The target is an acyl-CoA thioesterase from Desulfuromonadales.

Target sequence: MTRSMSLTVRYAETDAQGIVHHSRYLIWFEEGRSDFLRQQGLHYRDFEKAGYFIVVAEAEVKYRAPALYEDVVTVETTLVRMRGKVIEFSYRASNEAGTLLAEGRTRHVVLGPDRRPTPLPDSLLEAIGVPAEVVETA

Starting nanobody, numbered sequentially along the chain: EVQLQESGGGLVQAGGSLRLSCAASGSISRILTEGWYRQAPGKQREVVAVIILGRYIYYVDSVKGRFTISRDNAKNTVYLQMNSLKPEDTAVYYCNVVDADYGDTEEWGKGTLVTVSS

All structures and binding effects here are model predictions, and experiments might show something different.

The Y58K mutant, compared with the starting design, is predicted to have much lower affinity for the target. Binder Tyr58, in CDR2, packs against target Arg115, whereas with lysine there the complex cannot be placed reliably. An aromatic ring offers a flat surface for an arginine to lie on. Lysine probably fails to supply that surface, and it also brings a like charge.

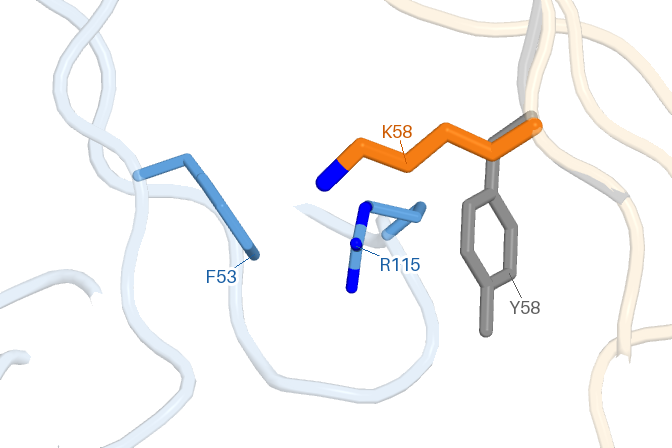
Y58K, overlaid on the earlier pose, near target Phe53 and Arg115, with the old side chain gray, the new one orange and target residues blue. Each close-up shows one of several predicted models, with close polar atoms joined by dashes; the text goes by what most predictions agree on, which may be fewer bonds.

With L53F, the binder is expected to hold the target less firmly. Leu53, also in CDR2, rests on target Val55. Phenylalanine reaches Val56 and Ala57 on the same strand as well, but binder Tyr37 stops packing against target Asp114. The larger ring may shift the binder slightly, so touching more residues need not mean a better fit.

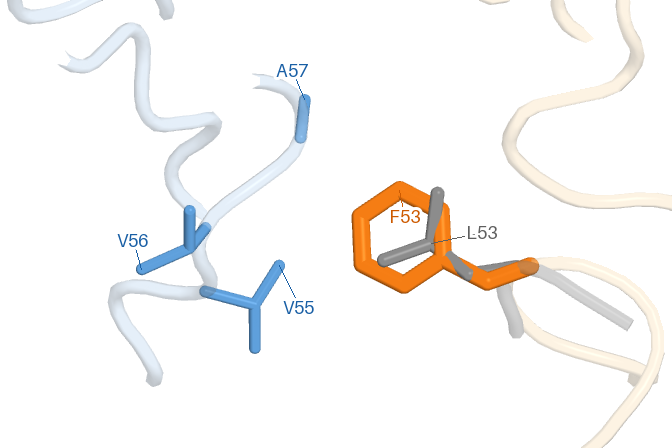
L53F beside target Val55, Val56 and Ala57.

Predicted engagement of the target by the R30N mutant is about the same as for the current lead, still the starting design. Arg30, in CDR1, forms a salt bridge with target Glu58 but also sits near the positive Arg107. Asparagine makes no lasting contact, and the binder's CDR3 loses packing on target Val86 and Arg107 and a hydrogen bond to Lys85. The contacts do not explain why these losses cost so little.

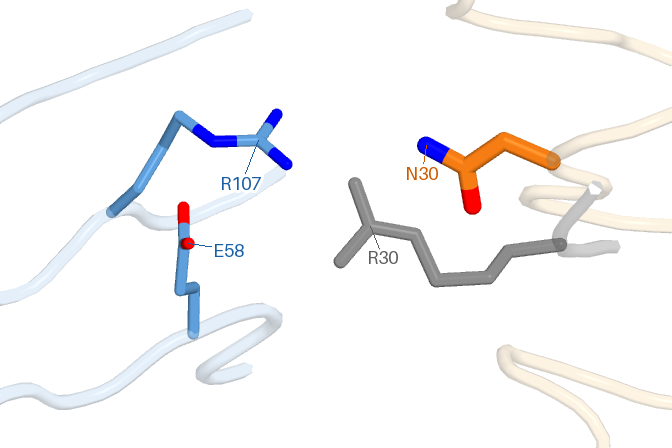
R30N with target Glu58 and Arg107.

For the R30Y mutation, the prediction is essentially unchanged binding. Tyrosine gives up the salt bridge to target Glu58 and instead hydrogen-bonds to the backbone of target Ala57. Position 30 appears not to need a charge, perhaps because attraction to Glu58 is partly offset by repulsion from target Arg107.

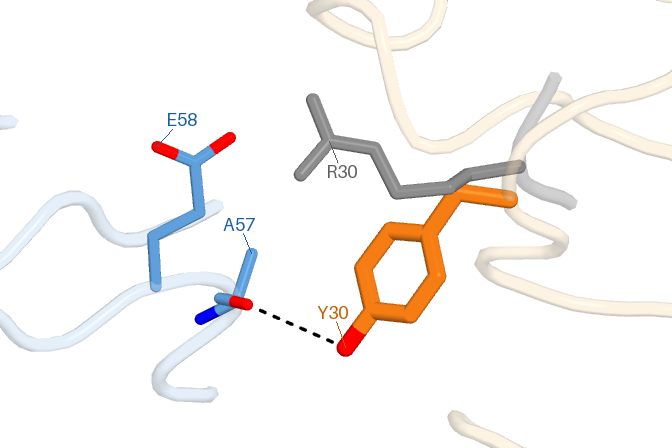
R30Y with target Ala57 and Glu58.

As a result of E106D, predicted affinity is neither gained nor lost. This CDR3 residue forms a salt bridge with target Arg116 as either glutamate or the shorter aspartate. Binder Asn96 gains a hydrogen bond to the same arginine, while binder Tyr37 loses its packing on target Asp114. Keeping the negative charge seems to matter more than the length of the side chain.

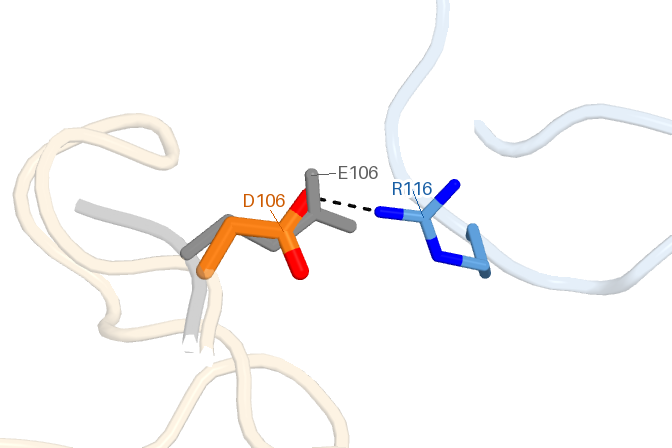
E106D with target Arg116.

Y58L is predicted to reduce affinity sharply relative to the current lead. Replacing the tyrosine that lies against target Arg115 again leaves no dependable model of the complex. Leucine is uncharged, so repulsion cannot account for both results at binder position 58. The likelier common cause is the loss of tyrosine's broad ring, or possibly its hydroxyl.

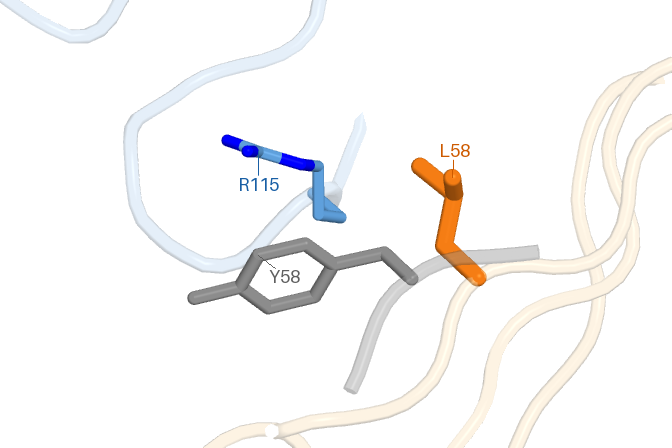
Y58L with target Arg115.

With R30K, the modelled binder holds the target about as firmly as before. Lysine keeps the positive charge and the salt bridge to target Glu58, without arginine's close approach to target Arg107. Relieving that possible repulsion brings no clear benefit.

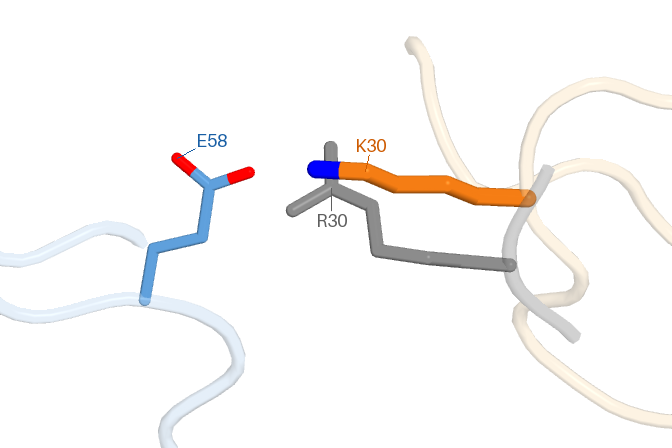
R30K with target Glu58.

Computed engagement by the Y102R mutant stays at roughly the same level. Tyr102, in CDR3, packs against target Val86 and Arg107 and hydrogen-bonds to the latter. Arginine only grazes Val86, and binder Arg30 is no longer close to target Arg107. The tyrosine's contacts may be worth little, or the eased repulsion may compensate for their loss.

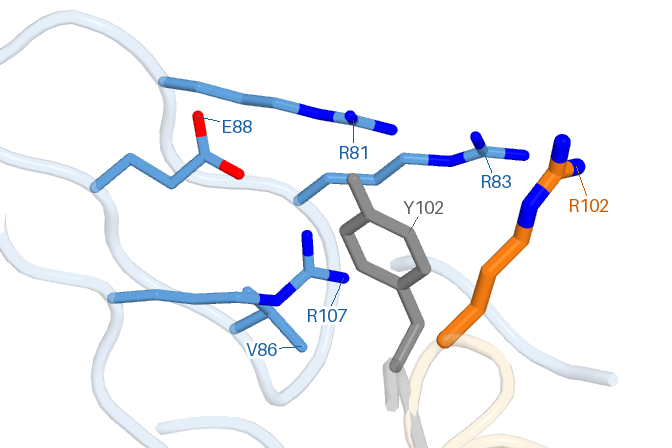
Y102R among target Arg81, Arg83, Val86, Glu88 and Arg107.

For L32I, the prediction is improved binding. Leu32, in CDR1, packs against target Pro117; isoleucine keeps that contact and adds target Val109. The two side chains have the same size and similar hydrophobicity, but isoleucine branches closer to the backbone, which probably suits this nonpolar surface better. The L32I mutant becomes the current lead, and the mutation is carried forward.

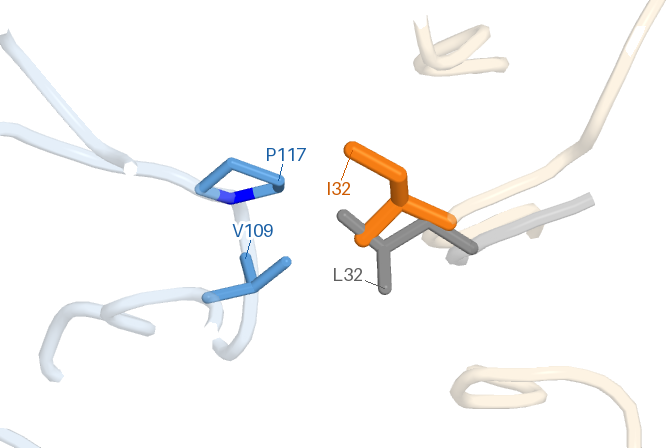
L32I with target Val109 and Pro117.

A100L brings no real gain or loss in predicted affinity. Ala100, in CDR3, has no consistent contact with the target. Leucine extends toward target Ala57, Glu58, Arg107 and Val109 but only brushes them. A hydrophobic side chain pays off mainly when it is buried, and this one presumably covers too little surface.

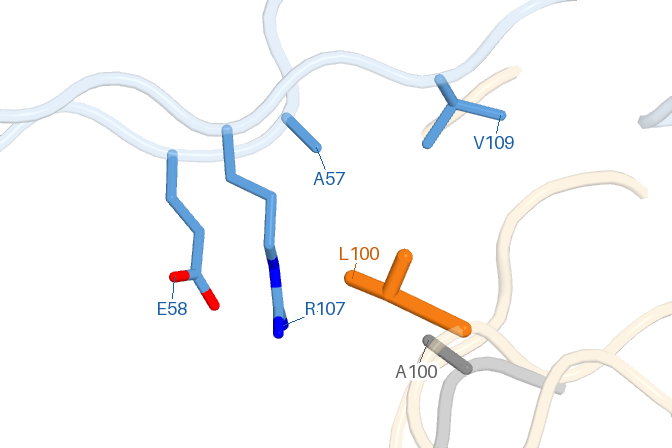
A100L near target Ala57, Glu58, Arg107 and Val109.

R30L, compared with the current lead, is predicted to lower affinity. The salt bridge to target Glu58 gives way to a glancing contact with that residue. Losing the bridge is unlikely to be the whole reason, since asparagine and tyrosine were tolerated in the starting design. More plausibly, a purely nonpolar side chain is a poor neighbor for the charged Glu58 and Arg107 of the target.

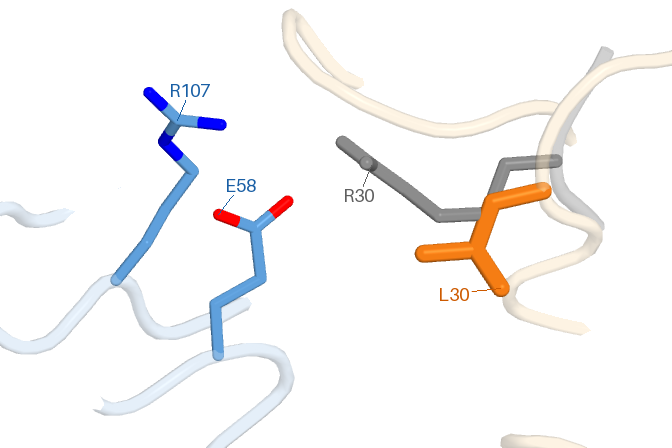
R30L with target Glu58 and Arg107.

With R30Q, the binder is expected to hold on about as well as the current lead. Glutamine also loses the salt bridge to target Glu58 and finds no stable partner. It resembles leucine in size but has a polar tip, which supports the idea that binder position 30 needs a polar group more than any particular contact.

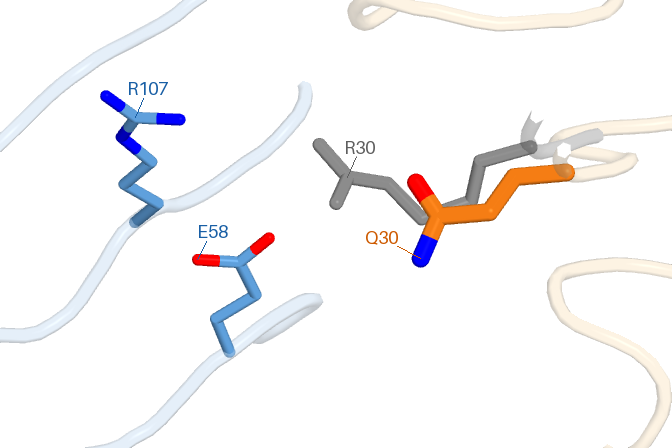
R30Q with target Glu58 and Arg107.

Predicted engagement of the target wanes in the L53Y mutant. In the current lead, binder Leu53 packs against both Val55 and Ala57 of the target. Tyrosine keeps Ala57 and reaches target Val109, but leaves Val55. As with phenylalanine, an aromatic ring seems to fit these small side chains less well than leucine does.

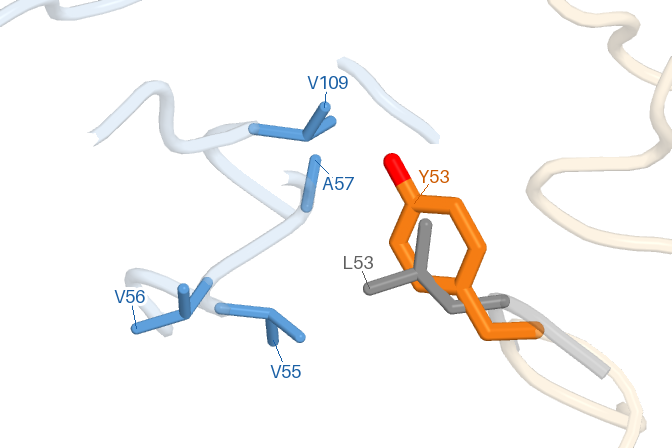
L53Y with target Val55, Val56, Ala57 and Val109.

For L53V, the prediction is weakened binding. Valine touches the same target residues as leucine, Val55 and Ala57, so the identity of the partners does not explain the decline. Being shorter, it may fill the space less completely. With both larger and smaller replacements faring worse, the site appears selective for size and shape.

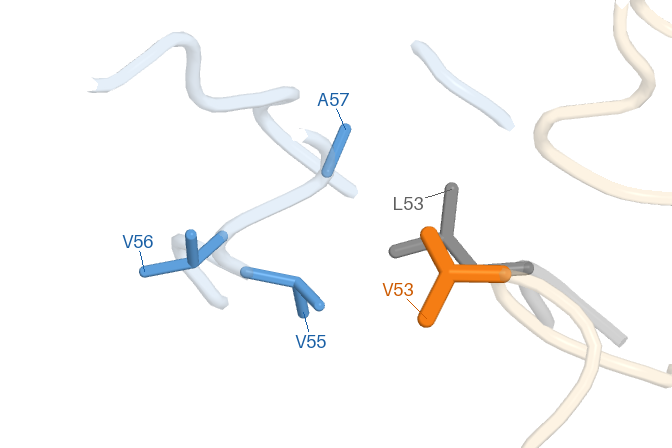
L53V with target Val55, Val56 and Ala57.

As a result of L53K, a large amount of predicted affinity is lost. Leucine's packing on target Val55 and Ala57 is replaced by a binding arrangement too uncertain to interpret. A charged group would be costly to bury against these nonpolar residues, which may be why lysine does worse than the uncharged replacements.

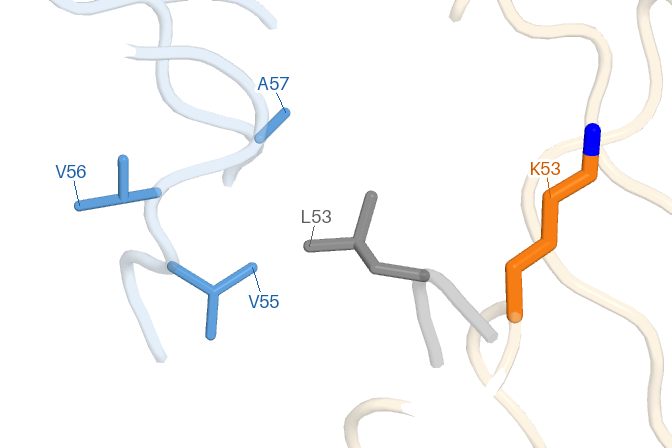
L53K, overlaid on the earlier pose, with target Val55, Val56 and Ala57.

D101L is predicted to enhance affinity greatly over the current lead. Asp101, in CDR3, makes no sustained contact, whereas leucine packs against target Ala57, Val86 and Arg107, whose side chain has a nonpolar stem. The neighbors adjust too. Binder Arg30 gains a hydrogen bond to the backbone of target Ala57 and is no longer close to Arg107, binder Tyr102 gains packing on target Arg83, and binder Ile32 loses contact with target Pro117. The gain probably comes largely from exchanging an unpaired charge for a side chain that buries hydrophobic surface. This mutant, carrying both L32I and D101L, becomes the current lead.

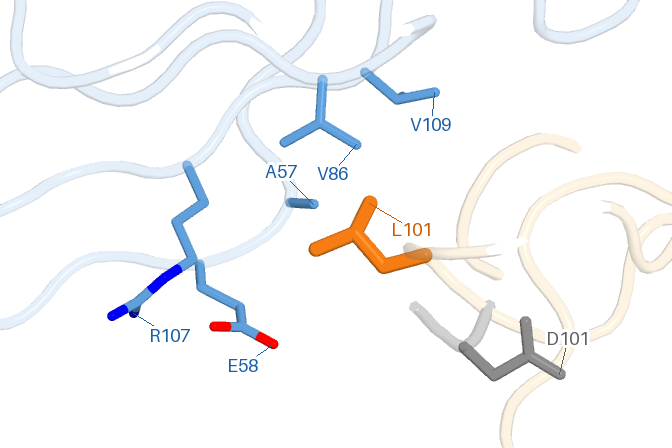
D101L, with the previous binder overlaid on the new pose, among target Ala57, Glu58, Val86, Arg107 and Val109.

With N96R, the binder is predicted to hold the target far less firmly. Asn96, at the base of CDR3, lightly touches target Arg116, and the arginine mutant yields no trustworthy arrangement of the complex. Binder Tyr37, Glu106 and Trp108 already surround Arg116, so a long, positive side chain would probably both crowd and repel it.

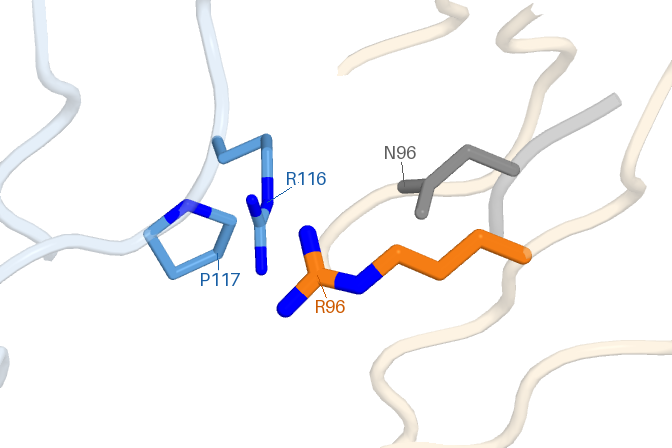
N96R with target Arg116 and Pro117.

Computed engagement of the target declines in the R55G mutant. Binder Arg55, in CDR2, hydrogen-bonds to the backbone of target Val56, and glycine makes no steady contact. Binder Tyr56 also comes off target Val55, and binder Leu101 trades target Ala57 for Glu58. New packing by binder Ile32 and Ala100 on target Pro117 apparently does not compensate. The arginine may help anchor CDR2, while glycine could also make the loop more flexible.

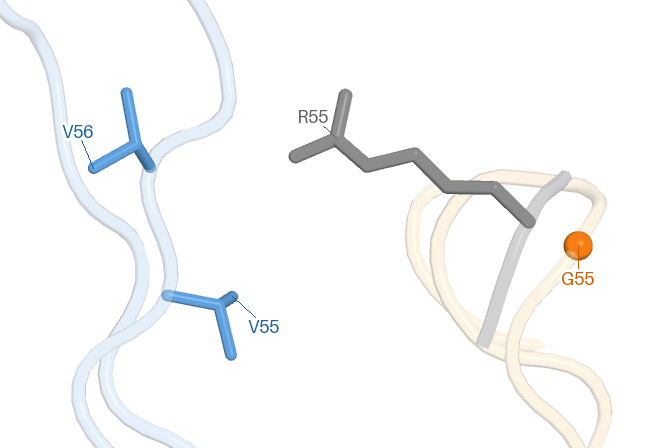
R55G with target Val55 and Val56.

The best design overall carries L32I and D101L. It has a confidently modelled interface and is predicted to bind far better than the starting nanobody.

Final sequence: EVQLQESGGGLVQAGGSLRLSCAASGSISRIITEGWYRQAPGKQREVVAVIILGRYIYYVDSVKGRFTISRDNAKNTVYLQMNSLKPEDTAVYYCNVVDALYGDTEEWGKGTLVTVSS

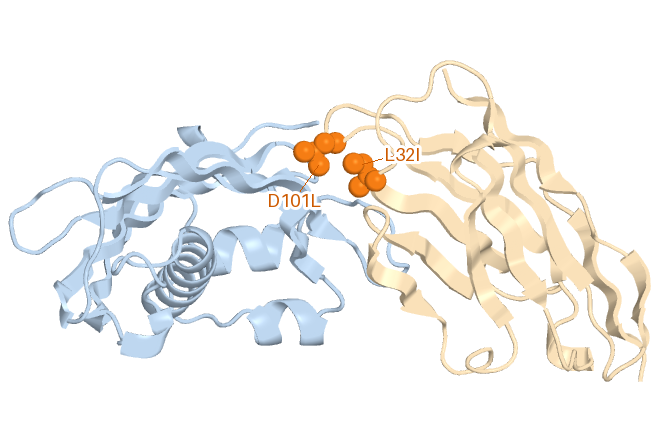
The final complex, with the target pale blue, the binder pale orange and the side chains that differ from the start shown as orange spheres.

Against this target, the predictions favor well-fitted aliphatic side chains on the exposed strands. Binder position 101 benefits most, with leucine against target Ala57, Val86 and Arg107. Isoleucine at binder position 32 reaches target Val109, and leucine at binder position 53 suits target Val55 and Ala57 better than valine, an aromatic ring or lysine. Arg55 of the binder is worth keeping for its hydrogen bond to the backbone of target Val56.

Along the target loop from Asp114 to Pro117, the predictions favor keeping the binder's Tyr58 against Arg115, and either glutamate or aspartate serves at binder position 106 opposite Arg116. Binder Thr33, Tyr37, Val47, Val50, Val98 and Trp108 also pack against this loop, although their importance is untested. Binder position 30 accepts a range of side chains bearing a polar group, and positions 100 and 102 each tolerate the replacement tried. The changes to avoid are leucine at binder position 30, glycine at 55 and, above all, lysine at 53, lysine or leucine at 58, and arginine at 96.